# Mutating a minibinder against a VRR-NUC domain-containing protein

Target, a VRR-NUC domain-containing protein from Bacteroidota: MGYEESKIQQACVMWFRYQYSPLAKLLIAVPNAGKRSTKVISTRNGYKTVCIGGKRAKDEGMVAGVSDLILLTPKKGYGCLCIEMKTEDGDQSKAQKEWQAASEKGGNKYVVVRNYDEFRSEIEDYLGKIDEKMPNFQ

Starting binder, 63 residues: QDKSYDKIMKLLQEIMENGPTEETFDKLLKMYEELKKNNDADLVKILYDILKPIKRQYLALNQ

Co-folded model of the target and the binder:
């Protein structure tokens, strides 16, 4: 995830936690990338660097292309809402498109959002609006 | 700008955990007004929408 995507995502999550506080623990982030351990091994022909973390993560259930956020509450006939965060110019990877297809076939809603307005709109469409105006000061 | 963002997010997390006080709410409002001067439209919009529930909570606690 890029720097600007991370900052946008952090702010969107903060808004969600304030606006929909009873559901705050159900909007979860799914880490799709992590640092992989490497090891230098001796071979008969010299030294070789190998990645030793990636296979284990897949064996433990890691799936490429999972959306950045999942809102784990059923609504409107869907099991959950999957939210992929992208910059204005970002495109889904092949893995993300494949996961989108799988998630939708599984009965979930999947959306791609590129800014806060889109994030808020998709959340409000899924959960319903709560408030419209800032309370007046006296 | 990145330091202002980090400070605002830390303050929002504190308010979420402990509820708003006169001190933290006033600080948040001052940071919001400074943010508006720098024309970060997305962050200003997000913070305005977060201020709505915080203000309601603050007013309810200070009856």
């Amino acid at each position: 995830m890029g720097y600007e995507e991370s900052k946008i995502q952090q702010a969107c999550v903060m808004w969600f936690r304030y606006q929909y506080s009873p559901l705050a623990k159900l909007l979860i982030a799914v880490p799709n990338a992590g640092k992989r351990s490497t090891k230098v091994i001796s071979t008969r022909n010299g030294y070789k660097t190998v990645c030793i973390g990636g296979k284990r993560a897949k064996d433990e259930g890691m799936v490429a292309g999972v959306s950045d956020l999942i809102l784990l509450t059923p609504k409107k006939g869907y099991g959950c809402l999957c939210i992929e965060m992208k910059t204005e110019d970002g495109d889904q990877s092949k893995a993300q498109k494949e996961w989108q297809a799988a998630s939708e076939k599984g009965g979930n809603k999947y959306v791609v959002v590129r800014n806060y307005d889109e994030f808020r709109s998709e959340i409000e469409d899924y959960l319903g609006k709560i408030d419209e105006k800032m309370p007046n000061f006296q | 700008q990145d330091k202002s963002y980090d400070k605002i997010m830390k303050l929002l997390q504190e308010i979420m955990e402990n509820g708003p006080t006169e001190e933290t709410f006033d600080k948040l409002l001052k940071m919001y007004e400074e943010l508006k001067k720098n024309n970060d439209a997305d962050l200003v919009k997000i913070l305005y929408d977060i201020l709505k529930p915080i203000k309601r909570q603050y007013l309810a606690l200070n009856q």

The binder's first and third helices lie against a target helix bearing K7, A11, M14, W15 and Y18. The third also reaches target Y116, D117 and R120, and the loop around target M134 and F137.

Nothing here is measured: all structures and effects on binding are model predictions. Each step mutates the parent sequence, the best design so far, and only predicted improvements are carried forward. Residues belong to the binder unless labelled as the target's.

## Step 1: D to N at position 2, L to F at 51, I to W at 54

D2 and L51 graze target Y3 and M134, respectively, while I54 rests against target Y18. The sequence containing these mutations is predicted to bind far more loosely. No reliable pose emerges; the larger rings may crowd the third helix's interface.

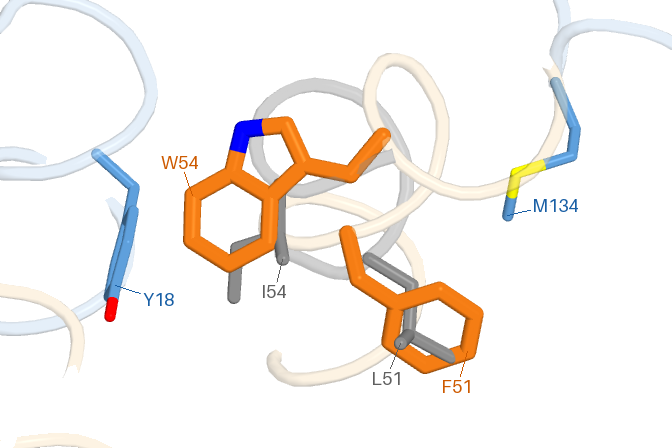
W54 and F51 overlaid on the parent pose near target Y18 and M134, with old side chains gray, new ones orange and target residues blue. Throughout, dashed lines are the polar contacts of just the one model drawn; the text follows the consensus of the predictions, so the two can differ.

## Step 2: Y to K at position 5, L to F at 51, I to V at 54

Y5 lies against target K7, hydrogen-bonding to its backbone and to target Q10; L51 and I54 border target M134 and Y18. Once these mutations are introduced, the modelled interaction weakens sharply. The binder cannot be placed confidently. Losing the ring at position 5 may contribute, as may the recurring F51.

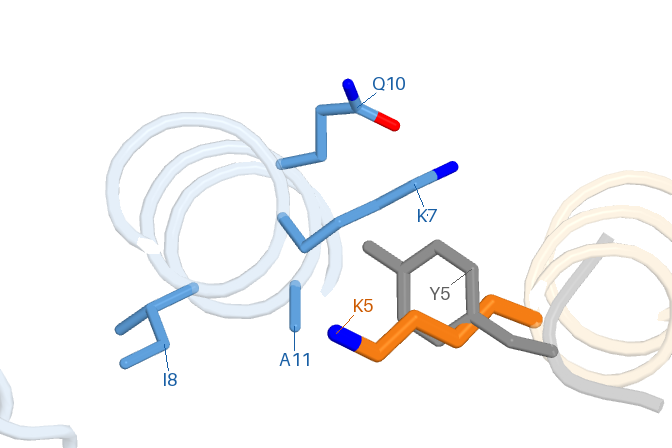
Y to K at position 5, beside target K7 and Q10.

## Step 3: Y to S at position 5, M to Y at 9, K to W at 55

Y5 engages target K7 and Q10, M9 covers target Q10, A11 and M14, and K55 meets target P135 and F137. After these mutations, the binder is expected to hold on far more loosely than the parent sequence. S5 and Y9 hydrogen-bond to target K7, but their packing is reduced, and W55 lacks lysine's bond to the target P135 backbone. Either loss could matter.

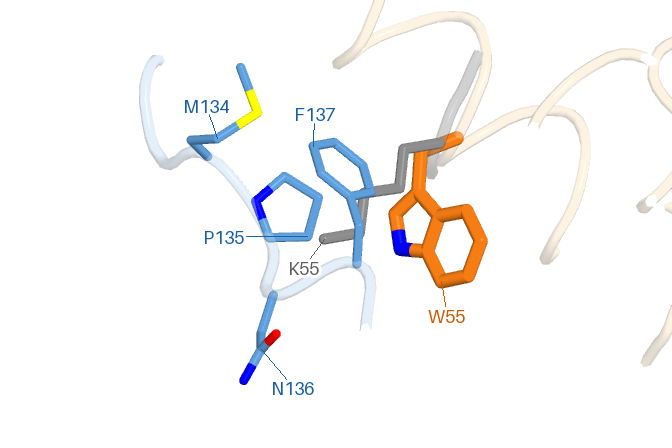
K to W at position 55, beside target P135 and F137.

## Step 4: F to Y at position 25, D to I at 49, K to Y at 55

F25 and K55 touch target F137, while D49 hydrogen-bonds to target Y116 and forms a salt bridge with target R120. The predicted effect is much weaker binding, without a dependable pose. A plausible cause is that isoleucine cannot replace the carboxylate's polar interactions.

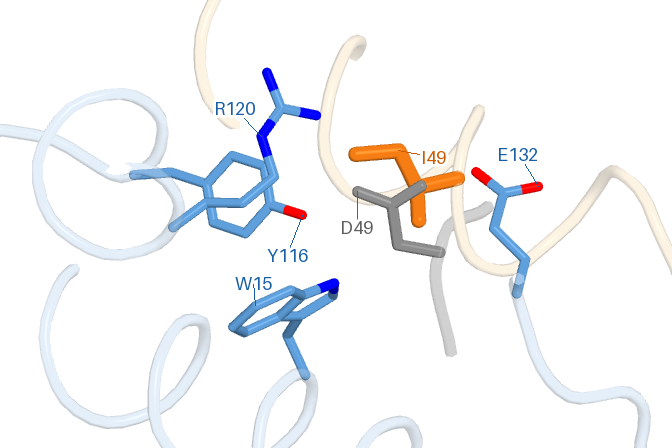
D to I at position 49, beside target Y116 and R120.

## Step 5: M to I at position 9, D to Q at 49, I to Y at 54

M9 and I54 lie along the helix bearing target M14 and Y18, and D49 pairs with target R120. This variant is computed to bind far more loosely. Its placement is uncertain, but neutral glutamine would forfeit the salt bridge.

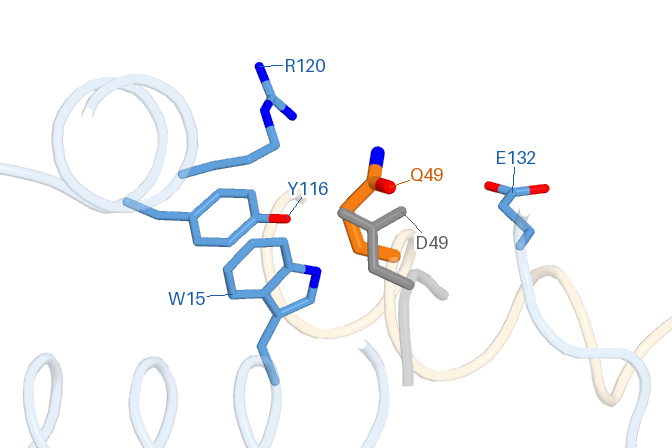
D to Q at position 49, beside target Y116 and R120.

## Step 6: M to L at position 16, D to E at 42, P to N at 53

M16 touches target R17 and Y18, P53 touches target Y18, and D42 has no stable partner. With these mutations, the predicted interaction strengthens, and all three are carried forward.

L16 preserves methionine's contacts. E42 reaches target I8, N115 and Y116, hydrogen-bonding to the last one's backbone, and N53 bonds to the target Y18 backbone. I46 gains target I8 and C12, although some contacts elsewhere lapse. Glutamate's longer reach and the replacement of a helical proline may both help.

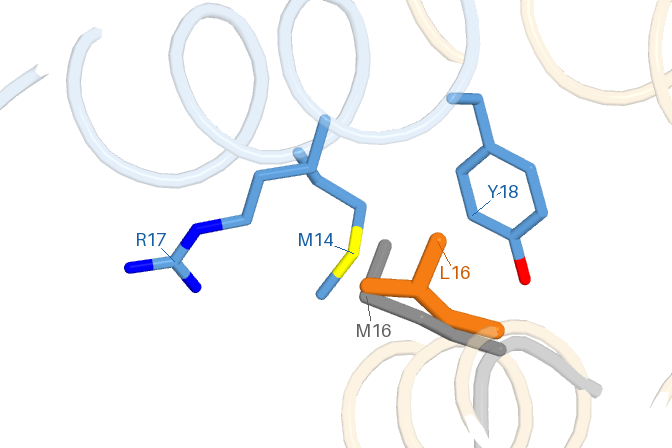
M to L at position 16, beside target R17 and Y18.

## Step 7: L to F at position 12, I to V at 50, L to V at 59

L12 and I50 share target M14 and Y18, I50 also meets target W15, and L59 makes no lasting contact. After these mutations, the modelled hold is looser. The partners are unchanged and offer no explanation, though the smaller V50 may fill its space less well.

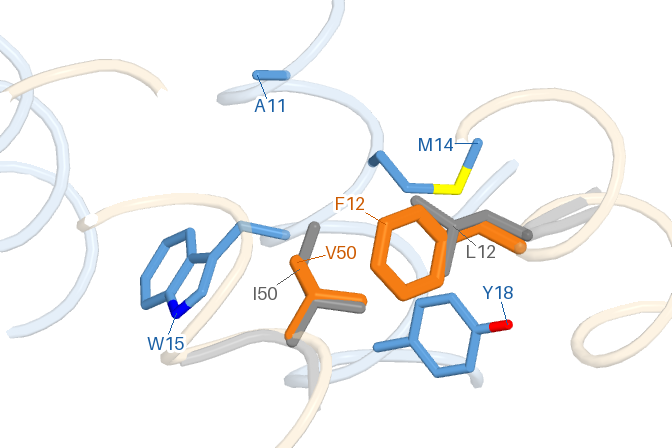
New V50 and F12, beside target M14, W15 and Y18.

## Step 8: I to L at position 15, K to M at 45 and 52

I15 touches target Y18, K45 lies on target Y116 and pairs with target D117, and K52 currently lacks a steady partner. These mutations weaken predicted binding. M45 keeps the packing without the salt bridge, and L15 only brushes target Y18, losses that apparently outweigh new contacts elsewhere.

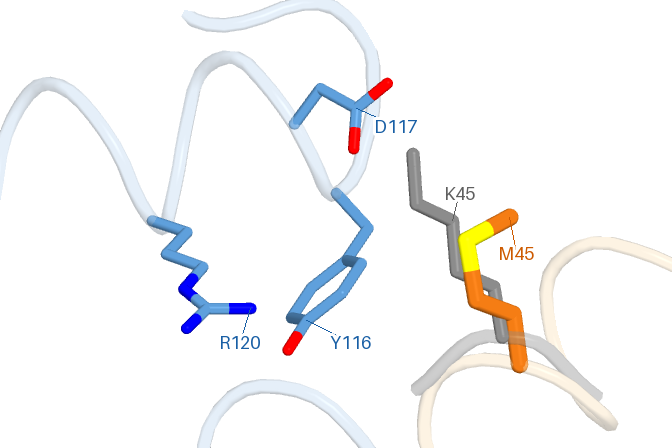
K to M at position 45, beside target Y116 and D117.

## Step 9: D to S at position 2, I to L at 46, K to R at 55

In this parent sequence, D2 pairs with target K7, I46 nestles among target I8, A11, C12 and Y116, and K55 is unengaged. The mutated sequence is predicted to bind far more loosely. S2 hydrogen-bonds to target Y3 instead, and L46 loses target I8 and C12, suggesting that side-chain branching matters here.

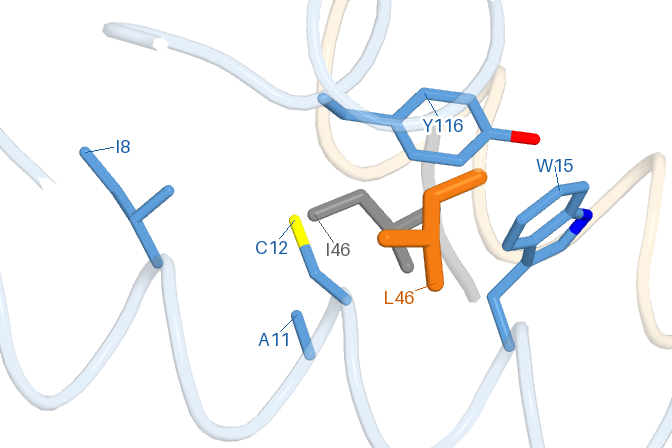
I to L at position 46, beside target I8 and C12.

## Step 10: L to F at position 43, I to F at 46, R to K at 56

L43 skims target I8 and A11, I46 fills the neighbouring pocket, and R56 has no persistent contact. Once these mutations are introduced, the computed interaction weakens. K56 gains target M134, but F43 disengages and F46 exchanges target I8 and C12 for target M14 and W15. The ring may be too large for isoleucine's place.

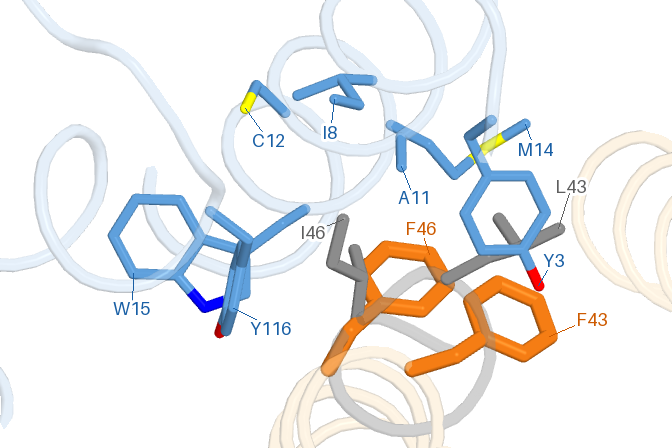
New F46 and F43, beside target I8, A11 and W15.

## Step 11: D to A at position 2, I to L at 46, L to I at 59

D2 pairs with target K7, I46 reaches target I8 and C12, and L59 is unengaged. After these mutations, the expected hold is far looser. A2 loses the salt bridge, and L46 trades those pocket contacts for target W15. This echoes step 9, although both steps also remove D2, so leucine's effect is not isolated.

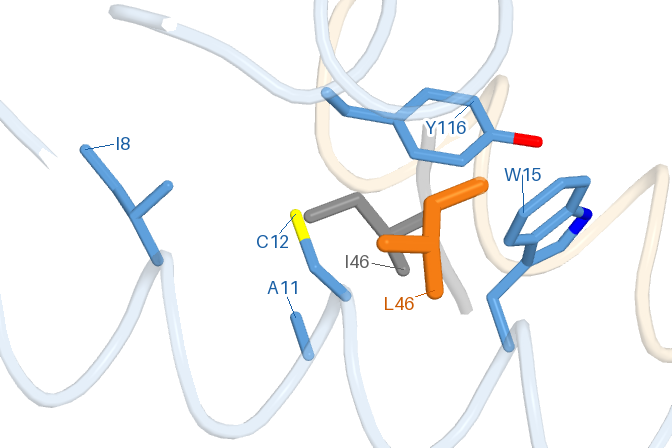
I to L at position 46, beside target A11, W15 and Y116.

## Step 12: Y to F at position 5, D to N at 40, A to P at 41

Y5 hydrogen-bonds to target K7 and Q10, whereas D40 and A41 have no steady partners. The predicted effect is stronger binding, and all three mutations enter the parent sequence.

F5 packs against the same residues, so the hydroxyl appears dispensable. N40 and P41 stay off the target but may stabilize the start of the third helix, since asparagine often caps helices and proline suits their first turn.

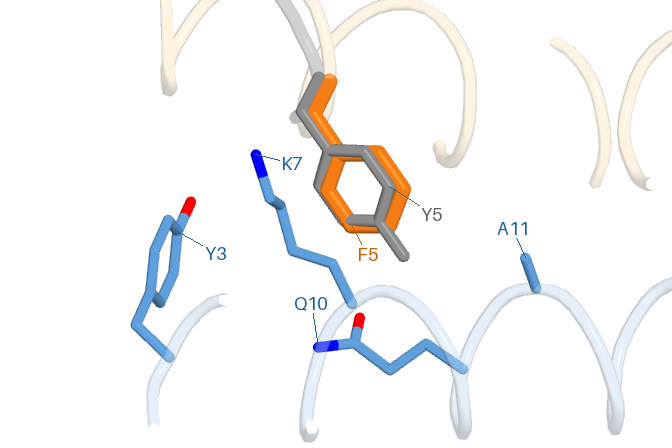
Y to F at position 5, beside target K7 and Q10.

## Step 13: I to N at position 46, D to W at 49, R to Y at 56

I46 and D49 flank target Y116, and R56 now forms a salt bridge with target E132. The sequence containing these mutations binds far more loosely in the model. N46 loses target I8 and C12, while W49 and Y56 merely lean on target R120 and P135, respectively. A polar group in the pocket and the missing salt bridges probably both cost.

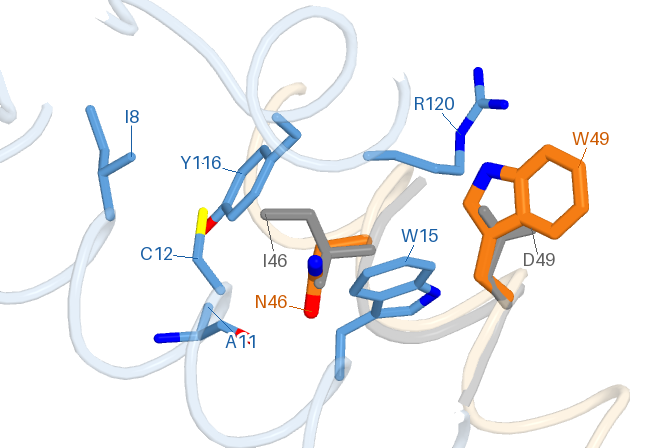
New N46 and W49, beside target Y116 and R120.

## Step 14: L to E at position 16, E to K at 42, K to S at 45

L16 touches target R17 and Y18, E42 and K45 engage target Y116, and K45 pairs with target D117. With these mutations, the predicted interaction weakens greatly. E16 retains its partners, but K42 and S45 nearly detach, pointing to lost support around target Y116.

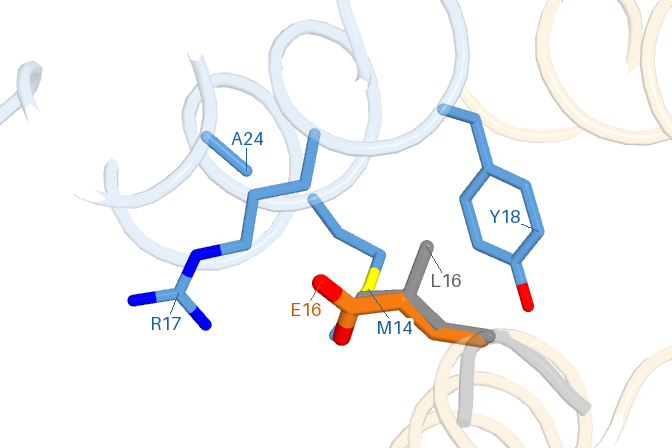
L to E at position 16, beside target R17 and Y18.

## Step 15: M to D at position 9, D to M at 49, Q to M at 57

M9 covers target Q10 and M14, D49 engages target Y116 and R120, and Q57 grazes target Y18. Afterwards, the computed hold is far looser, with no trustworthy pose. Adding charge beside nonpolar target M14 and removing it beside target R120 could both be unfavorable.

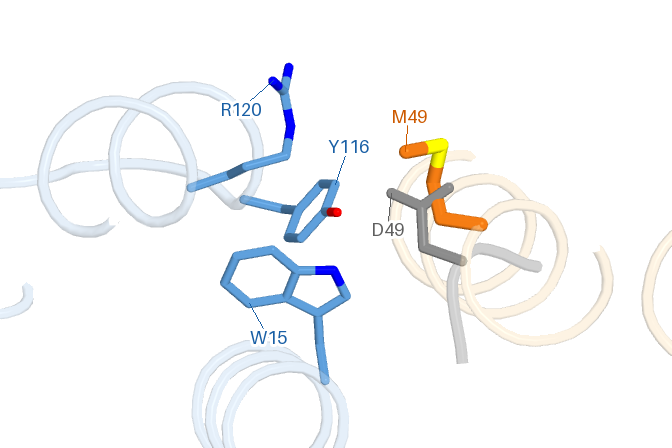
D to M at position 49, beside target Y116 and R120.

## Step 16: D to W at position 2, I to Y at 46 and 50

D2 now touches target Y3, while the isoleucines cover the nonpolar face from target I8 to Y18. These mutations greatly weaken predicted binding. No convincing arrangement results, perhaps because the tyrosines overfill the interface's centre.

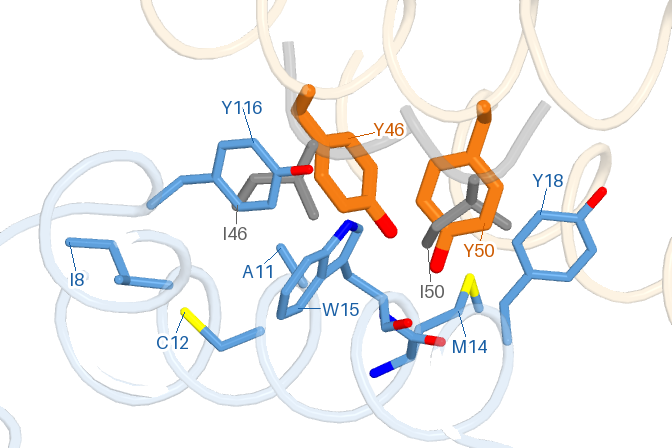
New Y46 and Y50, beside target A11, M14 and W15.

## Step 17: L to F at position 12, Q to E at 13, L to K at 29

L12 meets target M14 and Y18, Q13 skims target M14 and R17, and L29 touches target F137. This variant is predicted to bind about as tightly as the parent sequence and is not kept. Contacts change little. The apparent tolerance of F12 suggests that the valines were the costly part of step 7.

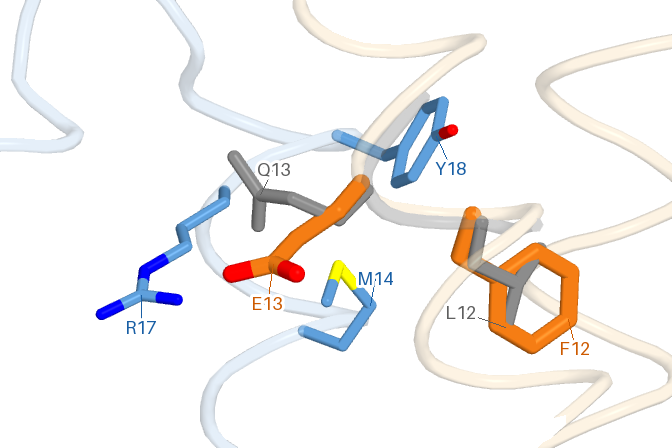
New F12 and E13, beside target M14, R17 and Y18.

## The final design and the target's preferences

The best design combines steps 6 and 12 and is predicted to bind far better than the start: QDKSFDKIMKLLQEILENGPTEETFDKLLKMYEELKKNNNPELVKILYDILKNIKRQYLALNQ

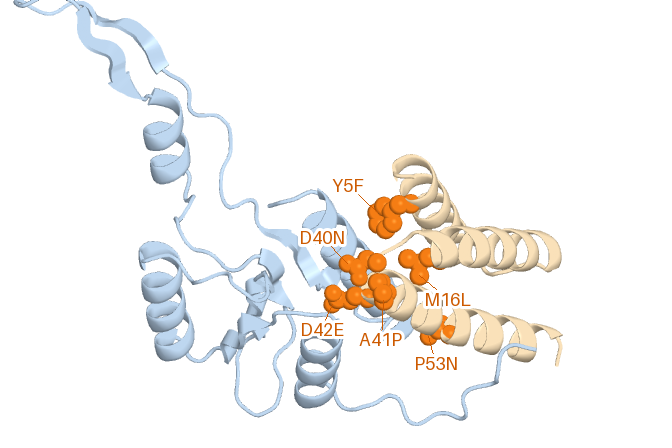
The final complex, with target pale blue, binder pale orange and mutated side chains as orange spheres.

Because mutations always come in groups, individual preferences are inferences. The predictions favor a closely fitted nonpolar centre, with I46 against target I8, A11 and C12, and I50 against target M14, W15 and Y18. An aromatic ring at position 5, methionine at 9 and nonpolar residues at 12, 15 and 16 extend this surface.

Around it, they favor E42 and N53 bonding to target backbone, K45 opposite target D117, and D49 opposite target Y116 and R120. They disfavor reshaping the central isoleucines, removing those complementary charges, or placing an acid at position 9.